User: The target is a resuscitation-promoting factor core lysozyme-like domain-containing protein from Bdelloidea: MSVDKFLSAIRSKESSNNYKAQNSHSSASGAYQFIDKTWKNLGGSTTHAKDASVDEQDRIAKQWATHLLKKYKDGYHKAARAWNQGEPMTEKDENAGKEYADDVIQRMNTFK

The starting nanobody is: EVQLVESGGGVVQPGRSLRLSCAASGFILGRNDMHWVRQAPGKGLEWIGYIDSDGTTEYNPSLKSLVTISRDDSTNTLYLQMNSLRAEDTAIYYCAKEAIVGRQVPKEHEFDYWGKGTLVTVSS

Computed backbone of the complex, before any changes:
């Protein structure tokens, strides 16, 4: 397992690798579907993640993934749960984000 | 390591003003949503307000005319200015860092780090 496979799985699940994707019901945008608030918190340079370059979207996503994986000691399932639900909910409720994370792990196992 | 340390509490007379400080370390305060929360004796937590990474503030409507939240990015310090203090403002005041929101936005703000709090006593 690697951070790059993790990011590929997230990207395929969130947007089918579409760096210009826009969610119709929230501010989530770009390949990783960051909401505007999270995008800004992580140091994104644009209002919407989709408006940033592919390289910036990947860099910000890798920064966040790296933080989660360090915190959870390379626990990819728990990092995926936190990607989906945030850290507090993931730590408080062992079932929060489980279905999301199961899918992410399955996707990681299909990438070469 | 993330730390938040409040200061500036103490005993003040009704009608006076007080400014509380929250010194942050281990993260960039100005990139995060930062909150003030208080707890009066025998009561639950009461949210005061926040300042976001753009400097936009929002306040508890019941306190809006009495408080101002600001920050100094060069010192990584959050402030709460309180005016026209009343006995009911006696409380422990906490600063709190909002957790990075995941893809599923929670119904309520979630905090991942809190300060120890600073006691404000409004008394004649």
């Amino acid at each position: 397992m690697s951070v790059d496979k993790f990011l590929s799985a997230i990207r395929s699940k969130e947007s089918s690798n579409n760096y210009k994707a826009q969610n119709s019901h929230s501010s989530a945008s770009g390949a990783y579907q960051f909401i505007d608030k999270t995008w800004k918190n992580l140091g994104g340079s644009t209002t919407h993640a989709k408006d940033a370059s592919v390289d910036e979207q990947d860099r910000i996503a890798k920064q966040w993934a790296t933080h989660l994986l360090k915190k959870y000691k390379d626990g990819y399932h728990k990092a995926a749960r936190a990607w989906n639900q945030g850290e507090p909910m993931t730590e408080k409720d062992e079932n929060a984000g489980k279905e999301y994370a199961d899918d992410v792990i399955q996707r990681m196992n299909t990438f070469k | 390591e993330v730390q938040l340390v409040e200061s500036g509490g103490g005993v003040v007379q009704p009608g006076r003003s007080l400014r509380l400080s929250c010194a942050a370390s281990g993260f960039i305060l100005g990139r995060n949503d930062m909150h003030w929360v208080r707890q009066a004796p025998g009561k639950g937590l009461e949210w005061i307000g926040y300042i976001d990474s753009d400097g936009t503030t929002e306040y508890n409507p019941s306190l809006k005319s009495l408080v101002t939240i600001s920050r100094d990015d060069s010192t990584n310090t959050l402030y709460l200015q309180m005016n026209s203090l009343r006995a009911e403002d006696t409380a422990i005041y906490y600063c709190a860092k909002e957790a990075i929101v995941g893809r599923q936005v929670p119904k309520e703000h979630e905090f991942d780090y809190w300060g120890k709090g600073t006691l404000v006593t409004v008394s004649s």

Where do they meet?

Advisor: The site is mostly helical. Target K37 and K40 pair with acidic binder residues, while the binder's CDR3 loop covers target T38, N41 and W64 and reaches E14, W83, N84 and P88. Numbering is sequential along each chain, not by an antibody scheme. All structures and binding changes here are computed predictions, not measurements.

User: What does D33Q do in the binder's CDR1?

Advisor: This variant scores far below the starting design. D33 forms a salt bridge with target K37, whereas the glutamine variant cannot be placed reliably on the target. Losing the negative charge is a plausible cause.

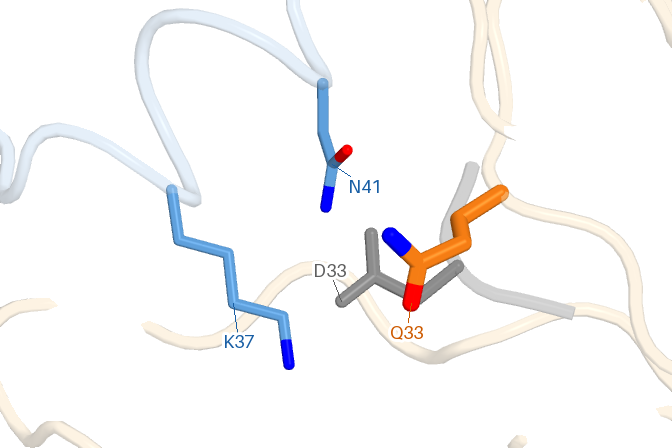
Binder mutation D33Q beside target K37 and N41, with the old side chain gray, the new one orange and target residues blue. Dashes in these pictures mark polar contacts in a single prediction; the text goes by what most predictions agree on, which may be fewer bonds.

User: And I100E, in CDR3?

Advisor: It is predicted to be very damaging relative to the start. I100 rests against target T38, N41 and W64, and with glutamate no dependable pose emerges. Burying a charge beside a tryptophan ring probably costs too much.

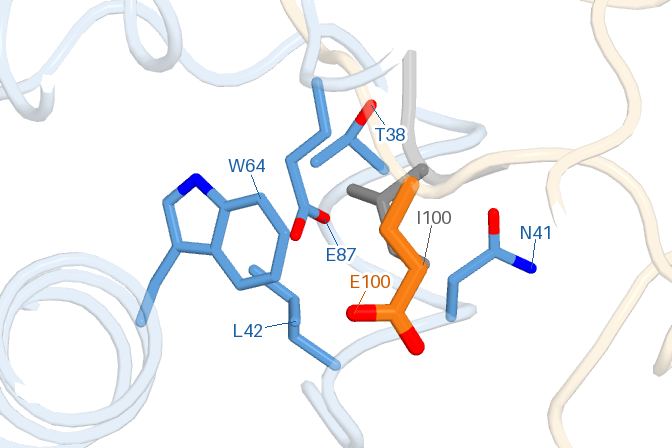
I100E, overlaid on the earlier design's pose, near target T38, N41, L42 and W64.

User: How does N32F in CDR1 fare?

Advisor: The variant is expected to be a much stronger binder than the start and becomes the current lead. N32 only grazes target N41, while phenylalanine packs against it. The broad ring likely fills space that asparagine leaves open, although binder V101 loses contact with target K37.

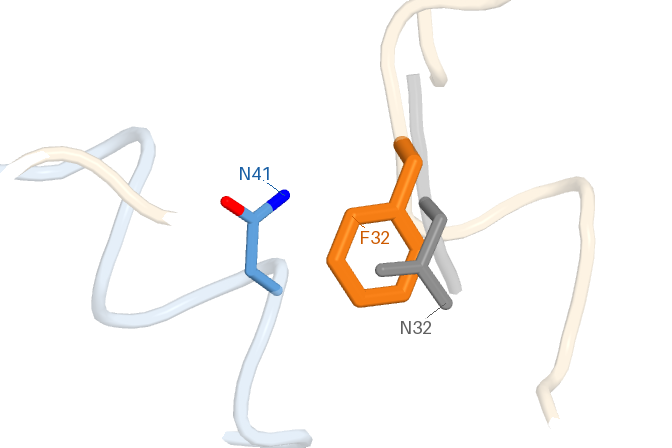
N32F next to target N41.

User: What about G102V in CDR3?

Advisor: It is predicted to destabilize the complex greatly compared with the current lead. G102 lightly brushes target I35 and the stretch from A82 to G86. The valine variant's placement is uncertain, but the loop may need glycine's small size or backbone freedom here.

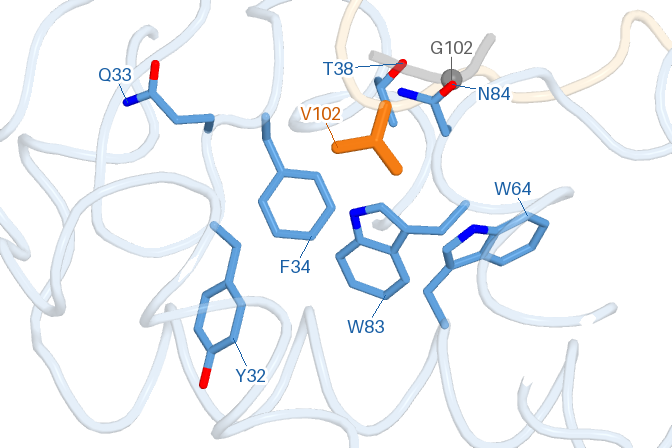
G102V among target Y32, Q33, F34, W83 and N84.

User: What happens with I100N?

Advisor: This mutation scores far below the current lead. Isoleucine's packing against target T38, N41 and W64 gives way to an unreliable pose. Asparagine is neutral and similar in size, which suggests that polarity, even without charge, suits this patch poorly.

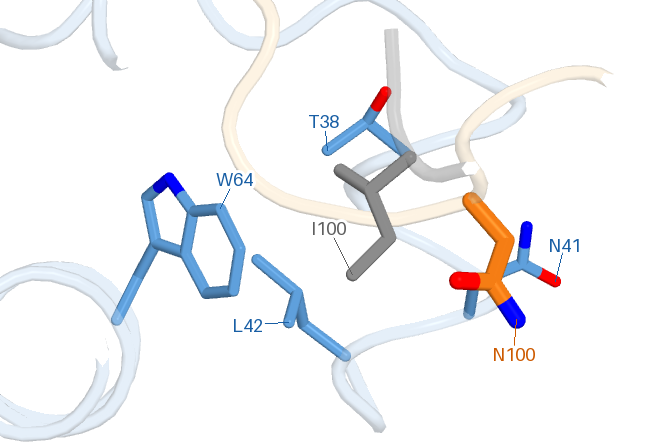
I100N facing target T38, N41, L42 and W64.

User: And A99K, next door?

Advisor: A much weaker binder is expected. A99 sits against target P88, and the lysine variant has no trustworthy pose. A long, charged chain may not fit where a methyl group meets the proline ring.

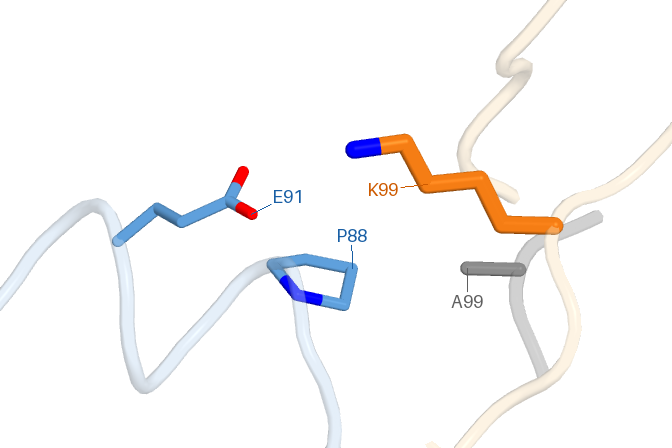
A99K near target P88 and E91.

User: How does G102R compare?

Advisor: It scores far below the current lead. Where glycine makes only light contact, arginine forms a salt bridge with target E14, hydrogen-bonds to the backbone of target Y32 and Q33, and lies against W64, W83 and N84. However, binder R103 loses its backbone hydrogen bonds to target W83 and N84, and binder I100 leaves target N41. Making room for a side chain apparently disturbs the surrounding loop.

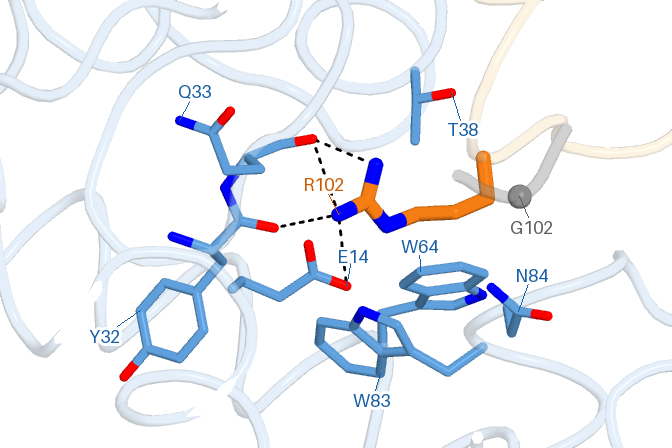
G102R amid target E14, Y32, Q33, W64, W83 and N84.

User: What does R31T do in CDR1?

Advisor: The variant is expected to be a weaker binder. R31 touches target N41 and G43, with a backbone hydrogen bond to N41. Threonine keeps that bond, adds one to N41's backbone and trades G43 for target K40. Farther away, binder R103 loses its bond to target W83, and binder Q104 its contacts with target N84 and Q85, which may outweigh the local gain.

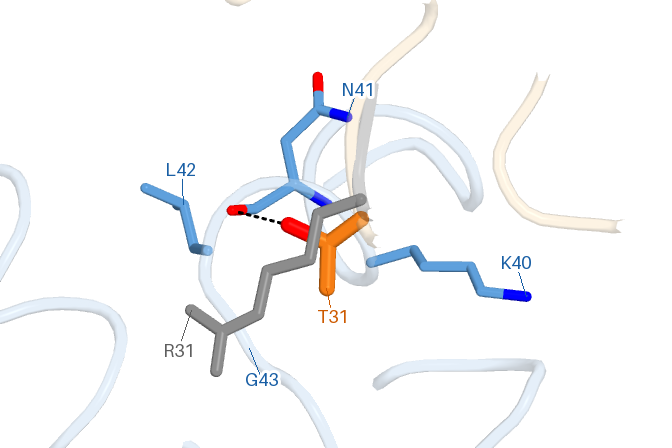
R31T alongside target K40, N41, L42 and G43.

User: What about A99L?

Advisor: It is predicted to be highly damaging. Leucine, like alanine, contacts target P88, but binder D54 loses its salt bridge to target K40, and binder R103 and Q104 lose backbone bonds to target W83 and N84, respectively. The added bulk may shift how the nanobody sits.

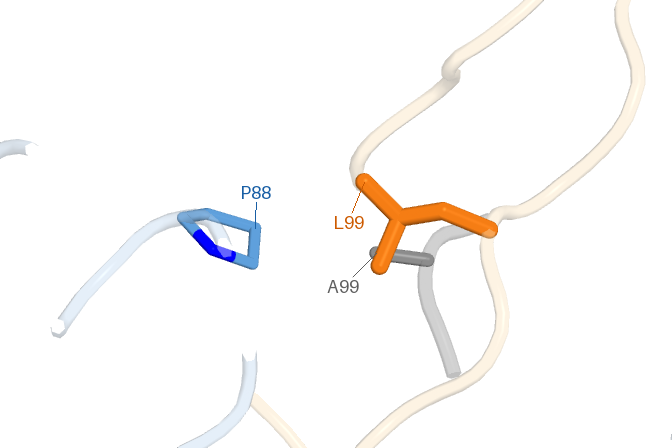
A99L beside target P88.

User: And F32T?

Advisor: This variant scores far below the current lead. The ring that lies against target N41 is gone, and the pose becomes uncertain. Threonine is probably too small to replace it.

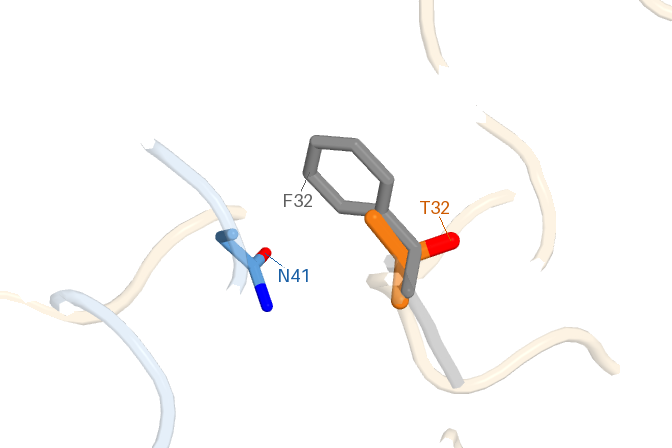
F32T near target N41.

User: How does R103L in CDR3 turn out?

Advisor: It is predicted to be advantageous and joins N32F in the current lead. Arginine touches target E14 and A28 and forms a salt bridge with E14. Leucine gives up that bridge but packs against target E14, F34 and W83, keeping both backbone bonds to W83 and N84. Hydrophobic contact with those aromatic rings seems worth more than the charge pair. Meanwhile, the backbone bond to target T38 passes from binder V101 to G102, and binder Q104 loses its contacts with target N84 and Q85.

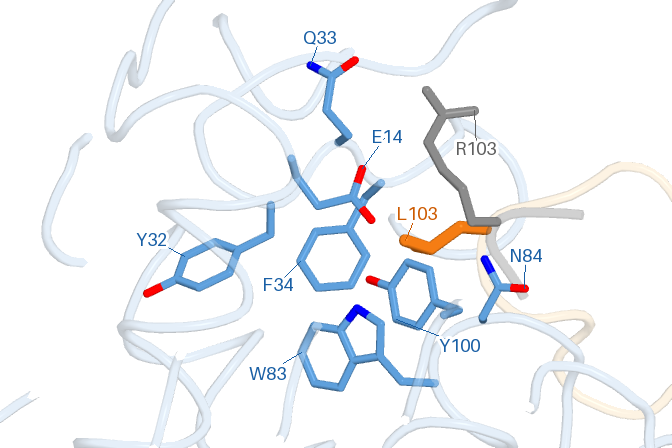
R103L with target E14, F34, W83 and N84.

User: What is the effect of R31E?

Advisor: The mutation is predicted to destabilize the complex severely. Arginine's contacts with target N41 and G43 have no reliable counterpart, since the variant's placement is unclear. A shorter, negative side chain may be unsuitable, but the contacts do not show why.

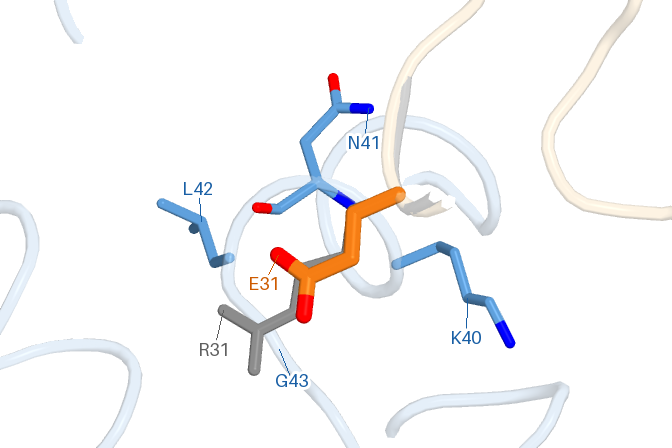
R31E, superimposed on the earlier design's pose, by target K40, N41 and G43.

User: What if F32N restores the starting residue?

Advisor: That variant is expected to be a much weaker binder than the current lead. Packing against target N41 dwindles to a faint touch, and binder S53 loses contact with target K40, though binder V101 regains target K37. The ring appears to matter with L103 present too.

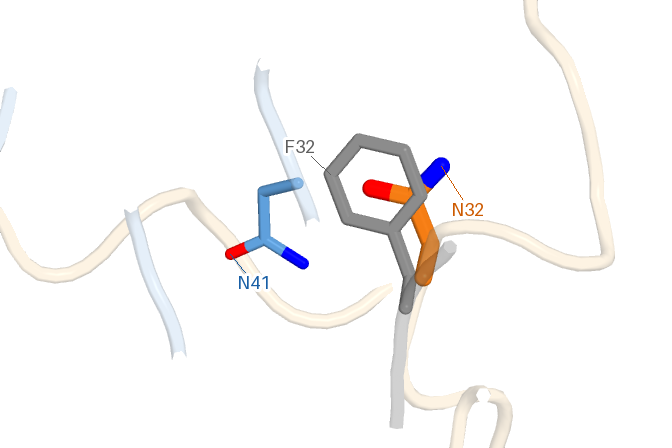
F32N beside target N41.

User: And A99H?

Advisor: It scores below the current lead. Histidine keeps alanine's contact with target P88 and adds target E87. Binder V101 gains contact with target K37, but binder I100 loses one it has with target L42. As with lysine and leucine, a larger residue seems hard to accommodate, though the milder penalty suggests that shape or chemistry also counts.

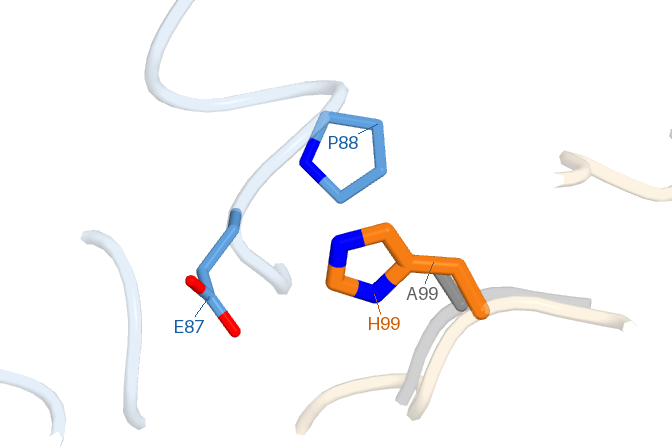
A99H next to target E87 and P88.

User: How about I100M?

Advisor: The mutation is predicted to be damaging. Methionine meets the same target residues as isoleucine, T38, N41, L42 and W64, while binder S53 loses contact with target K40. Staying hydrophobic seems to cost less than turning polar, but isoleucine's stiffer, branched shape may fit more snugly.

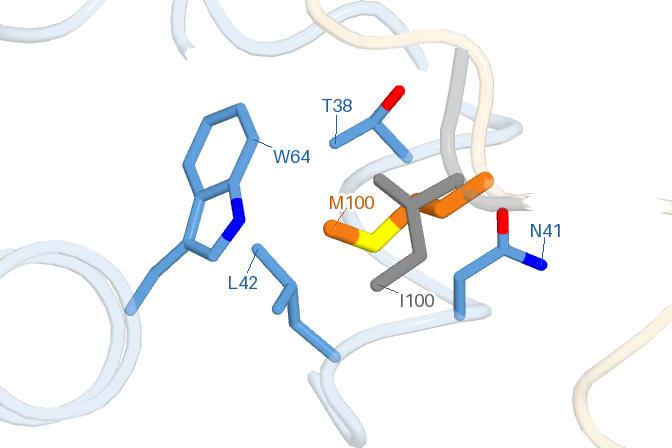
I100M facing target T38, N41, L42 and W64.

User: What does R31Y do?

Advisor: It is predicted to be tolerated, scoring about level with the current lead, which keeps R31. Tyrosine preserves the backbone bond to target N41 and the packing against N41 and G43, and adds target K40. Set beside threonine and glutamate, this suggests that a large, nonacidic residue serves here, with no need for positive charge.

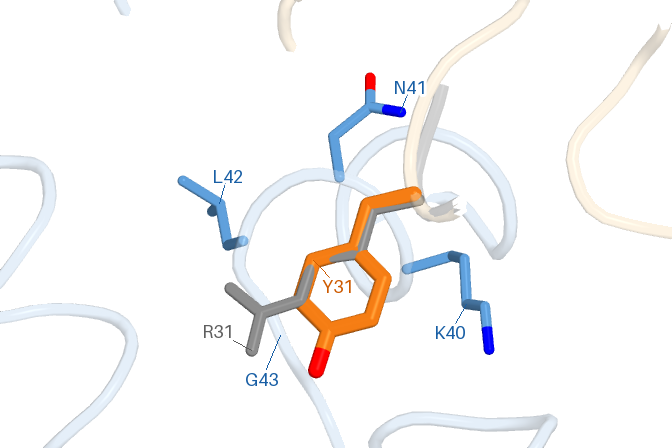
R31Y alongside target K40, N41 and G43.

User: And E110L in CDR3?

Advisor: It is predicted to stabilize the complex and is carried into the current lead. E110 touches target P88 and forms a salt bridge with target K92, whereas leucine lies against P88 and target M89. The wider hydrophobic contact plausibly outweighs losing both that bridge and binder L103's backbone bond to target W83.

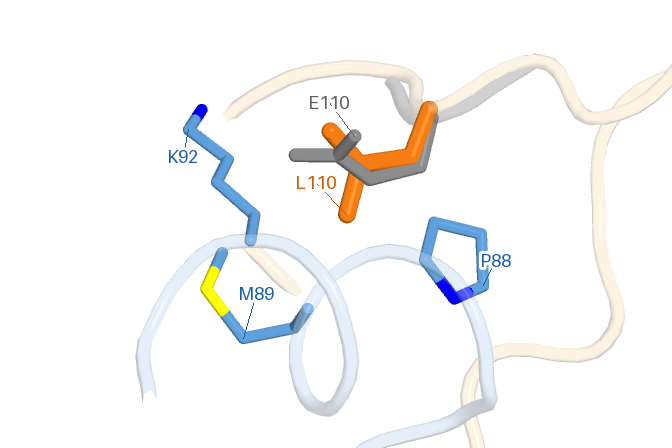
E110L near target P88, M89 and K92.

User: Which design comes out best overall?

Advisor: The variant combining N32F, R103L and E110L is expected to be a much stronger binder than the start, and its interface is predicted with confidence. Its sequence is: EVQLVESGGGVVQPGRSLRLSCAASGFILGRFDMHWVRQAPGKGLEWIGYIDSDGTTEYNPSLKSLVTISRDDSTNTLYLQMNSLRAEDTAIYYCAKEAIVGLQVPKEHLFDYWGKGTLVTVSS

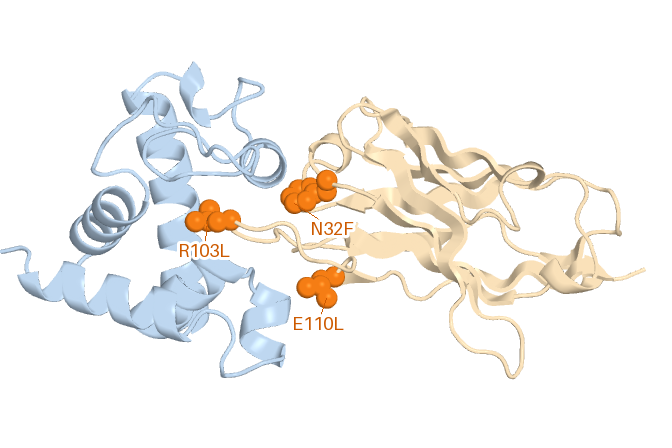
The whole final complex, with the target pale blue, the binder pale orange and side chains that differ from the start as orange spheres.

User: So what does this target want from a binder?

Advisor: The predictions favor hydrophobic packing: binder F32 against target N41, branched I100 against target T38, N41, L42 and W64, L103 against target F34 and W83, and L110 against target P88 and M89.

Polar contacts surround these. Binder D33 and E98 pair with target K37, and binder E108 with target K92, though of those acids only D33 is probed by a mutation. The backbones of binder R31, G102 and L103 bond to target N41, T38 and N84, respectively.

The predictions also favor keeping alanine at binder position 99, glycine at 102 and arginine or tyrosine at 31. They argue against added bulk at 99 or 102, polar residues at 100, small polar residues at 32, threonine or glutamate at 31, and neutralizing D33.